Scientist: The target is a MerR family transcriptional regulator from Hyphomicrobiales, possibly a single domain of it.

Target sequence: MPTYAERCFSVEEAASLAGLRRGNLDVIIHRLKDGAECLFAGKRGGRRWFSIKDITVLAVARELERSGMVLLTAVAAAFEHLQQPPDPDAILIVPVGTVSTRSGRIIADRDVARLLVEKSQTLIPIGAIAGRVTEACAEMYKNAA

Starting minibinder: MVKIEDFSIAQKFLLQVFLAQNGSKRRKYGLSPEEFIEFQFREYGIDADDFTDEQIEAMKEYLRQQ

This is the structural model for those sequences.
């Protein structure tokens, strides 16, 4: 079982584990340019390698982008909230129409029913997504051994 | 005054992508720090409201020191 930050998955494996087509992942990597290399999916031997953390960032960023967030902002926002494995019950709350990384916050899923807000909110099950990605990574890692 | 090390993790990620790695473009086109920041925001689709005015001033100072 690799650690959360250990980069041991190929680009093909990372795309599959994040639920992305390979071409979509290639576009994301291209938009991040070499400036994100030290922060995201580092190169080793001419190839990019991905960690559970990196793959989870991609999966959460996809959900944020689907909710209307610009790709680079979505990746940055996901990156901020996934520095450590989230609690399994963590929900990322982002106001609908948010264009900024500054608006997201984490609550427990048990607290959703009593949430009092003035605006519509996007709810991203960041804990559940991270758990699903981790389990899939573990299964793929075990099968490669 | 706000320092770049005090920016959020997400903001530092954005800066690494569009600001820290593009200094040569700034020098090539002769852009002022403000012009370069505006150019990069437009290029990457970043909303200026992701940063405060004080943070923008810190970014300008960072660029002047390069």
């Amino acid at each position: 079982m690799p650690t959360y930050a250990e980069r041991c998955f190929s680009v093909e494996e990372a795309a599959s584990l994040a639920g992305l087509r390979r071409g979509n992942l290639d576009v994301i990597i291209h938009r991040l340019k070499d400036g994100a290399e030290c922060l995201f999916a580092g190169k080793r031997g001419g190839r990019r390698w991905f960690s559970i953390k990196d793959i989870t960032v991609l999966a959460v960023a996809r959900e944020l982008e689907r909710s209307g967030m610009v790709l680079l902002t979505a990746v940055a926002a996901a990156f901020e909230h996934l520095q450590q494995p989230p609690d399994p019950d963590a929900i990322l709350i982002v106001p609908v129409g948010t264009v900024s990384t500054r608006s997201g916050r984490i609550i427990a899923d048990r607290d959703v029913a009593r949430l009092l807000v003035e605006k519509s909110q996007t709810l991203i099950p960041i804990g559940a997504i991270a758990g699903r990605v981790t389990e899939a990574c573990a299964e793929m890692y075990k099968n490669a051994a | 005054m706000v320092k770049i090390e005090d920016f959020s993790i997400a903001q530092k990620f954005l800066l690494q992508v569009f600001l820290a790695q593009n200094g040569s473009k700034r020098r090539k086109y002769g852009l002022s720090p403000e012009e370069f920041i505006e150019f990069q925001f437009r290029e990457y689709g970043i909303d200026a409201d992701d940063f405060t005015d004080e943070q923008i001033e810190a970014m300008k100072e960072y660029l002047r020191q390069q």

Colleague: The structures are computed rather than measured, as is every verdict on whether a swap helps, harms or leaves binding alone.

Scientist: What does F13W+V17P do to the starting design?

Colleague: The modelled interface deteriorates sharply. Both positions lie in the binder's first helix, where F13 rests against the target's hydrophobic L32, L39, V75, A76 and F79, and V17 meets its L32, A36 and L72. The variant cannot be placed reliably on the target. Tryptophan may be too bulky, and proline tends to disrupt helices, but their effects can't be separated.

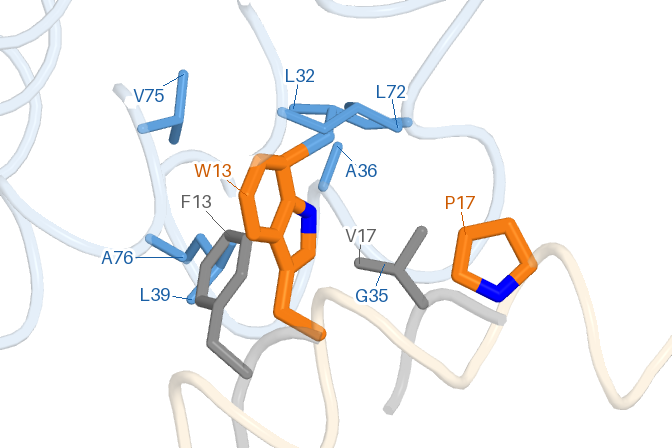
F13W+V17P near target L32, L39, L72 and A76, with old side chains gray, new ones orange and target residues blue. These views use one predicted model apiece and draw its polar contacts as dashes; the text counts only contacts that most of the models share.

Scientist: And S8Y+F13W?

Colleague: That is predicted to weaken binding greatly. The binder's S8, in the loop before the first helix, only grazes target E80, and with both swaps no dependable binding arrangement emerges. Tryptophan at 13 is common to both variants, which casts suspicion on it, though neither isolates it.

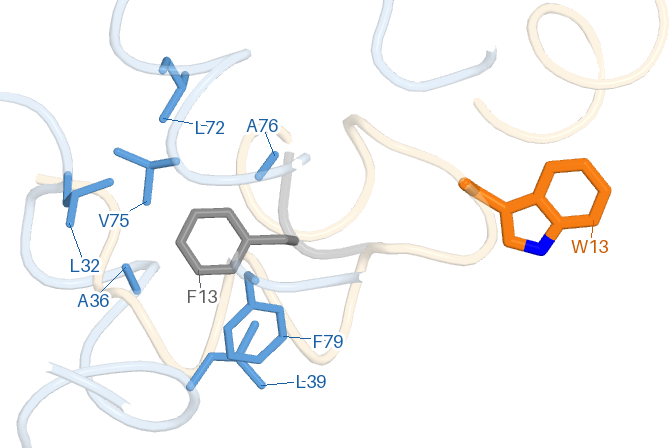
F13W near target L32, L39, V75 and F79, with the variant laid onto the earlier design's pose.

Scientist: How does A10I+Q21S fare?

Colleague: The modelled interface deteriorates badly. In the first helix, A10 nestles against target A76, E80 and T101, and its backbone hydrogen-bonds to E80, while Q21 has no consistent partner. The variant's position becomes uncertain. Branched isoleucine may not fit where alanine does, but the serine could also contribute.

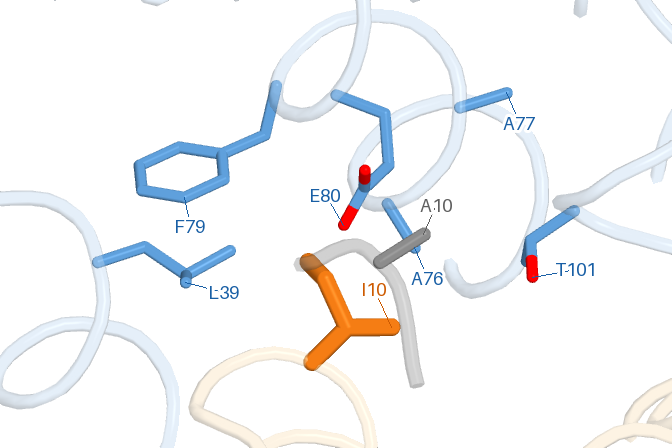
A10I beside target A76, E80 and T101.

Scientist: What about Q21E alone?

Colleague: It is predicted to weaken binding substantially. The complex no longer takes a well-defined shape, and since Q21 makes no steady contact, the contacts don't explain why. The added negative charge might sit poorly near target D34, but positive K33 is nearby too, so that is a guess.

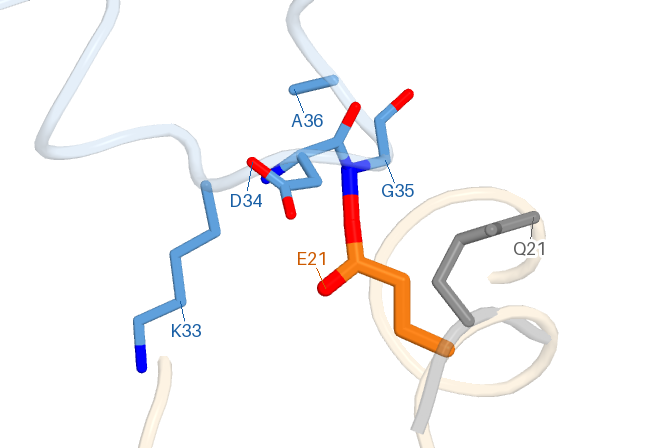
Q21E near target K33, D34, G35 and A36.

Scientist: What happens with F13A?

Colleague: The modelled interface deteriorates severely. Alanine removes the ring that reaches target L32, L39, V75, A76 and F79, and no convincing complex remains. This single swap suggests that filling that hydrophobic pocket is central to holding the binder in place.

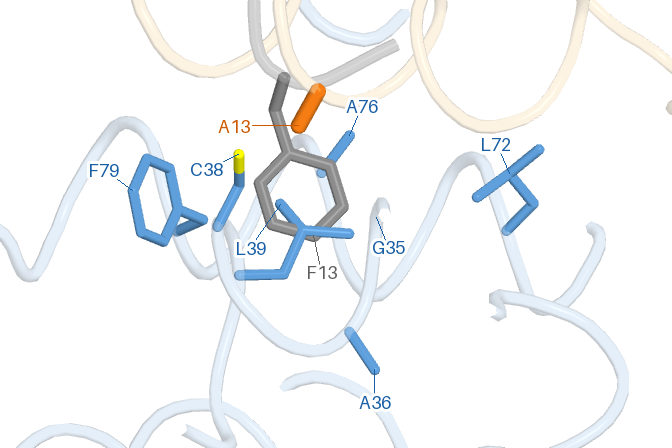
F13A among target L39, L72, A76 and F79.

Scientist: And D47Y, in the loop after the binder's second helix?

Colleague: Predicted binding weakens a great deal. Tyrosine lies against target V99, just as aspartate does, so the ring finds no new partner. Elsewhere, binder V17 loses touch with target L32, and binder D50 loses its packing against target T101. The larger side chain may shift how the whole binder sits.

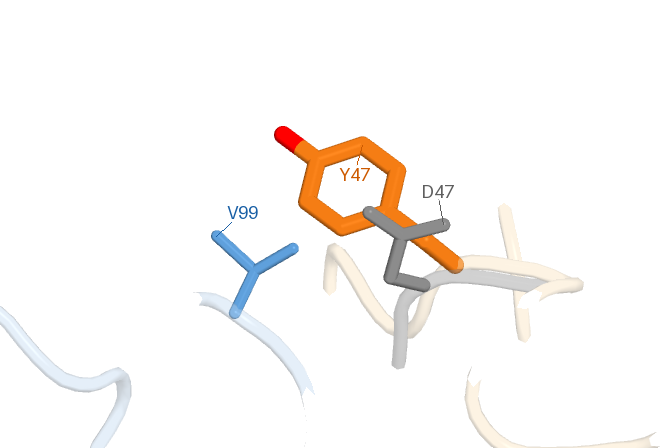
D47Y beside target V99.

Scientist: What does F13V give?

Colleague: A large deterioration of the modelled interface. Valine is hydrophobic, yet the variant has no trustworthy placement. It probably falls short of spanning the pocket from target L32 to F79 as phenylalanine does. Together with alanine, it suggests that size and shape matter as well as greasiness.

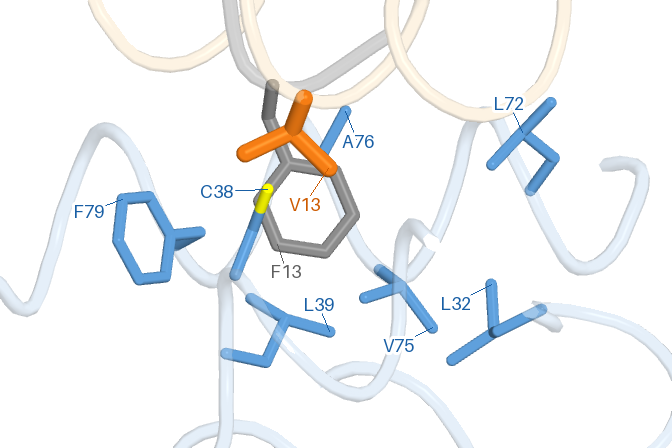
F13V among target L32, L39, V75 and F79.

Scientist: How about A10S+Q16N?

Colleague: The pair is predicted to weaken binding markedly. Binder Q16, also in the first helix, hydrogen-bonds to the backbone of target G35 and touches G35, C38 and L39. The variant's contacts can't be resolved. Shorter asparagine might not reach that backbone, and serine brings a hydroxyl into the close fit against target A76; either could be responsible.

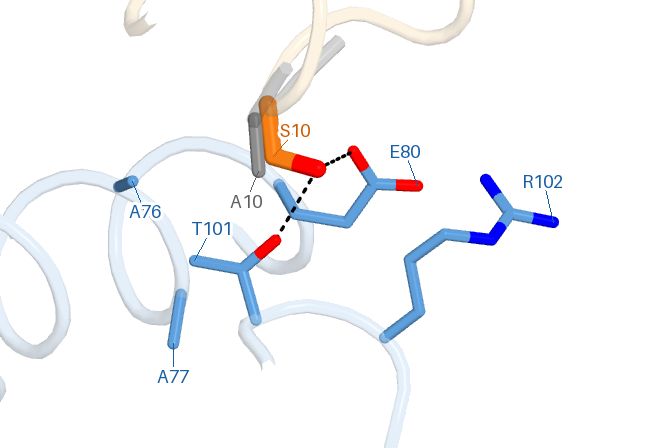
A10S near target A76, E80 and T101.

Scientist: And Q16H+V17Y?

Colleague: The modelled interface deteriorates heavily. Rings replace both the glutamine that bonds to target G35 and the compact valine against target L32, A36 and L72, leaving no credible docked structure. Crowding along this face of the helix is plausible, but neither swap can be singled out.

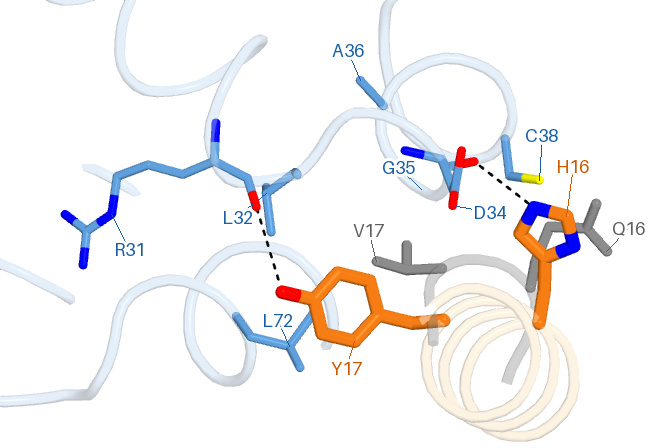
Q16H+V17Y near target L32, G35, A36, C38 and L72.

Scientist: What comes of S8T+I9P?

Colleague: It is predicted to weaken binding, though less drastically than the earlier variants. Threonine gains a hydrogen bond to target E80, and proline, at the start of the first helix, keeps isoleucine's contacts with target F79, E80 and Q83. However, binder V17 parts from target L32, and binder I46 from target L72. A local hydrogen bond apparently doesn't make up for hydrophobic contacts lost elsewhere.

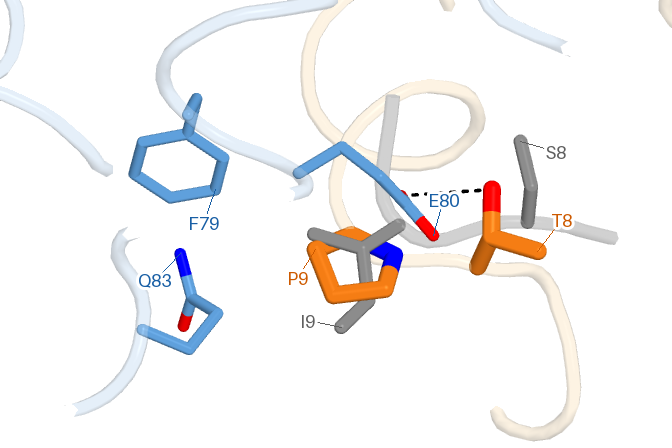
S8T+I9P beside target F79, E80 and Q83.

Scientist: What about A10Y+F13V?

Colleague: Here the modelled interface deteriorates steeply. A large ring replaces the alanine against target A76, E80 and T101, while the pocket-filling phenylalanine shrinks, and the binder finds no settled position. F13V is very damaging alone, so this says little about tyrosine beyond its failure to compensate.

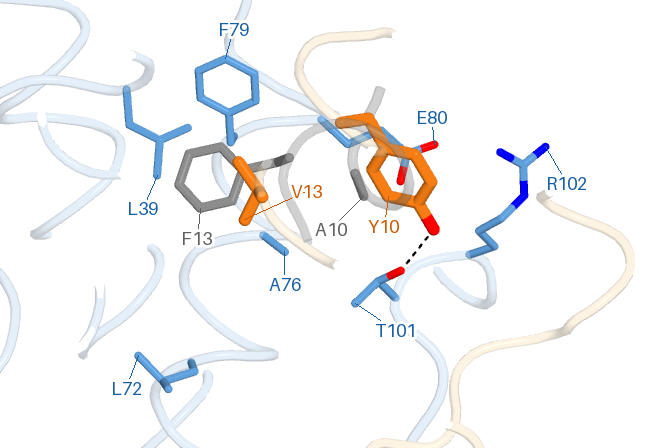
A10Y+F13V near target L39, A76, F79, E80 and T101.

Scientist: And L14F?

Colleague: Binding is predicted to weaken considerably. L14, in the binder's first helix, sits against target L72 and A76, but with phenylalanine no reliable complex forms. Both residues are hydrophobic, so the likelier problem is a broad, rigid ring in a space suited to an aliphatic chain.

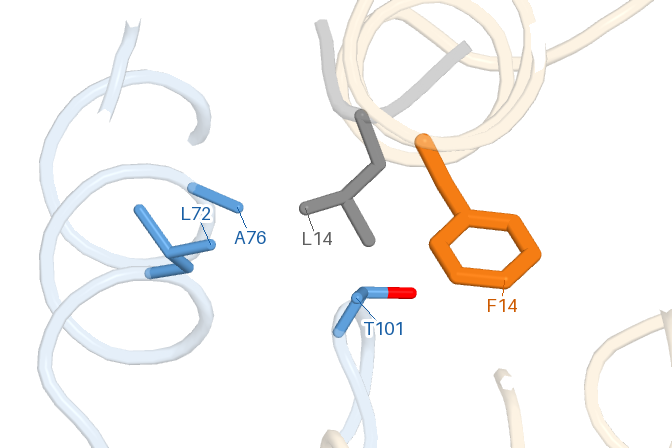
L14F beside target L72, A76 and T101.

Scientist: What does D50E do?

Colleague: The modelled interface improves, and this variant replaces the starting design as the current lead. In the binder's loop, D50 hydrogen-bonds to target S100 and T101, and through its own backbone to R102. Glutamate gives up the S100 and R102 bonds but still touches S100 and bonds to both the side chain and backbone of T101. Binder Y44 also gains a hydrogen bond to the backbone of target R31. The longer acid may let the binder settle more comfortably.

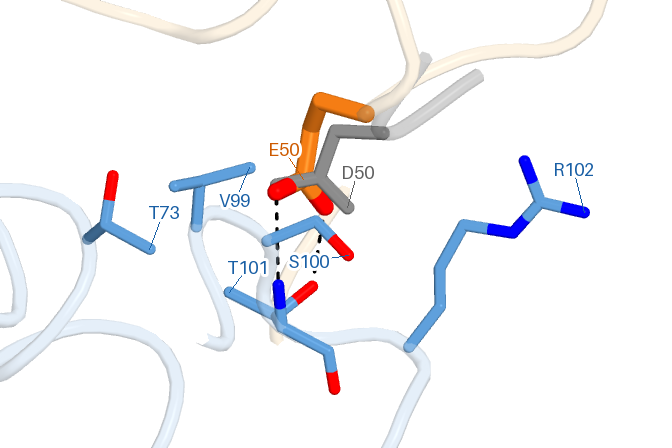
D50E near target S100, T101 and R102.

Scientist: What about L14I+E43D on top of that?

Colleague: The pair is predicted to strengthen binding, so both swaps join D50E in the current lead. Isoleucine keeps leucine's contacts with target L72 and A76. In the binder's second helix, aspartate retains glutamate's backbone hydrogen bond to target R31 and adds a salt bridge with it. Binder V17 also gains contact with target G35. The charge pairing is an appealing explanation, but neither swap is tested alone.

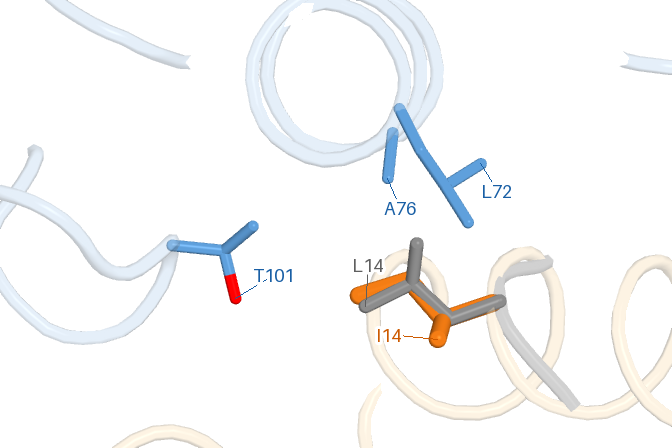
L14I beside target L72, A76 and T101.

Scientist: How does A10R+Q16Y compare with the current lead?

Colleague: The modelled interface deteriorates dramatically. In the lead, A10 sits close against target A76, E80 and T101, while Q16 only brushes target G35. The variant has no clear binding position. Arginine could in principle pair with E80, but may simply lack room; the tyrosine's share is unknown.

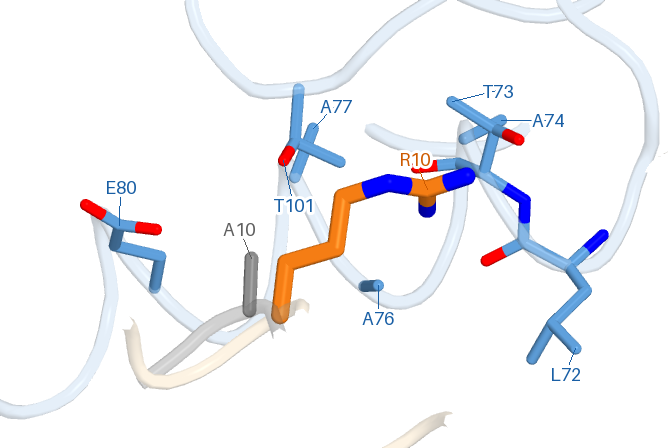
A10R near target A76, E80 and T101, with the variant laid onto the earlier design's pose.

Scientist: And F13K?

Colleague: That is predicted to weaken binding severely. The lead's F13 is surrounded by target C38, L39, L72, V75, A76 and F79, and with lysine the binder can't be positioned with any assurance. Lysine has length, but it lacks the ring and would probably bury a charge among nonpolar side chains.

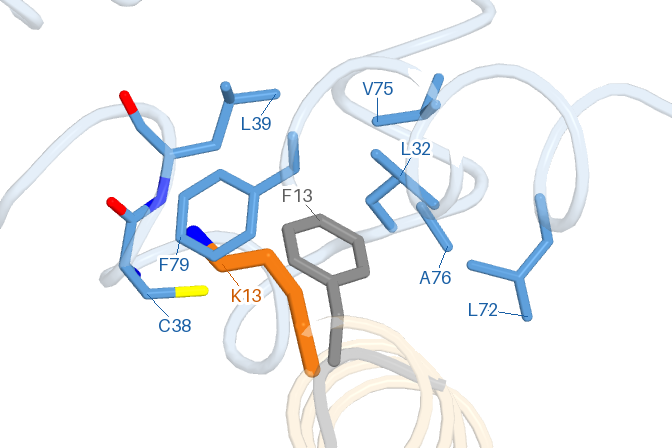
F13K among target C38, L39, L72, V75 and F79, with the variant laid onto the earlier design's pose.

Scientist: What happens with L19K?

Colleague: The modelled interface improves, and the current lead takes on K19. Neither leucine nor lysine at this first-helix position makes steady contact with the target, and binder V17 actually loses its touch with target G35, so the contacts don't explain the gain. Lysine might suit a solvent-facing spot better, but that is speculation.

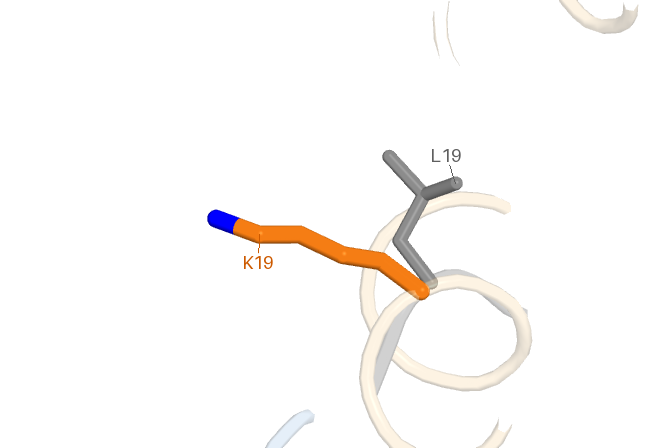
L19K, with no target residue close enough to be drawn.

Scientist: And D43P?

Colleague: Predicted binding weakens sharply, so the lead keeps D43. Aspartate's salt bridge and backbone hydrogen bond with target R31 both vanish, leaving proline in only glancing contact, and binder Y44 stops resting against R31. Proline has no charge and may distort the second helix, which would account for its neighbour suffering too.

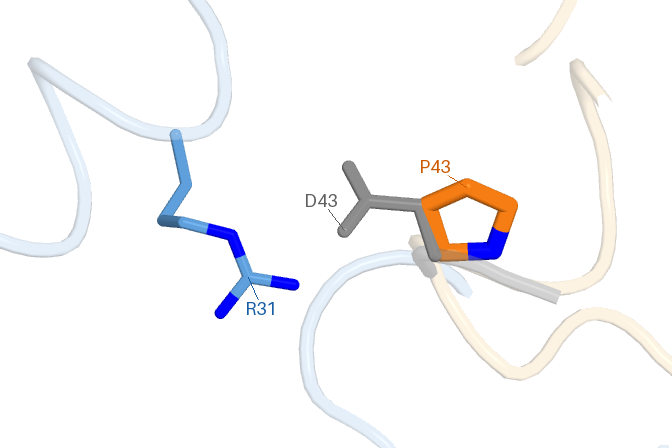
D43P beside target R31.

Scientist: Which design comes out best overall?

Colleague: The one carrying L14I+L19K+E43D+D50E. Its modelled interface is confidently placed and greatly improved over the starting design's.

Final sequence: MVKIEDFSIAQKFILQVFKAQNGSKRRKYGLSPEEFIEFQFRDYGIDADEFTDEQIEAMKEYLRQQ

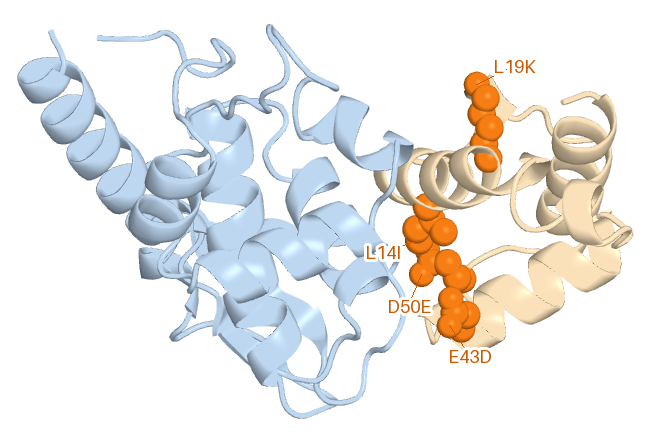
The whole final complex, with the target pale blue, the binder pale orange and side chains that differ from the start as orange spheres.

Scientist: So what does this target want from a binder?

Colleague: The predictions favor a closely fitted hydrophobic helix face, centred on phenylalanine at binder position 13 in the pocket formed by target L32, C38, L39, L72, V75, A76 and F79. Around it, they favor aliphatic side chains: I9 against target F79, isoleucine or leucine at 14 against L72 and A76, and V17 against L32 and L72. Binder Y44 and I46 also cover target L72. Alanine at 10 and glutamine at 16 look worth keeping, although they are only ever changed alongside other positions.

At the polar edges, the predictions favor aspartate at binder position 43 to pair with target R31, Y44 bonding to that arginine's backbone, and glutamate at 50 to bond with target T101. Binder D47 and D49 hold the same target loop at V99 and R102. Lysine is preferred to leucine at 19, for reasons the contacts don't reveal.

They argue against a small or charged residue at 13, phenylalanine at 14, glutamate at 21, proline at 43 and tyrosine at 47. Tryptophan at 13, bulk at 10, 16 or 17, and proline in the first helix are suspect too, though only on the evidence of paired swaps.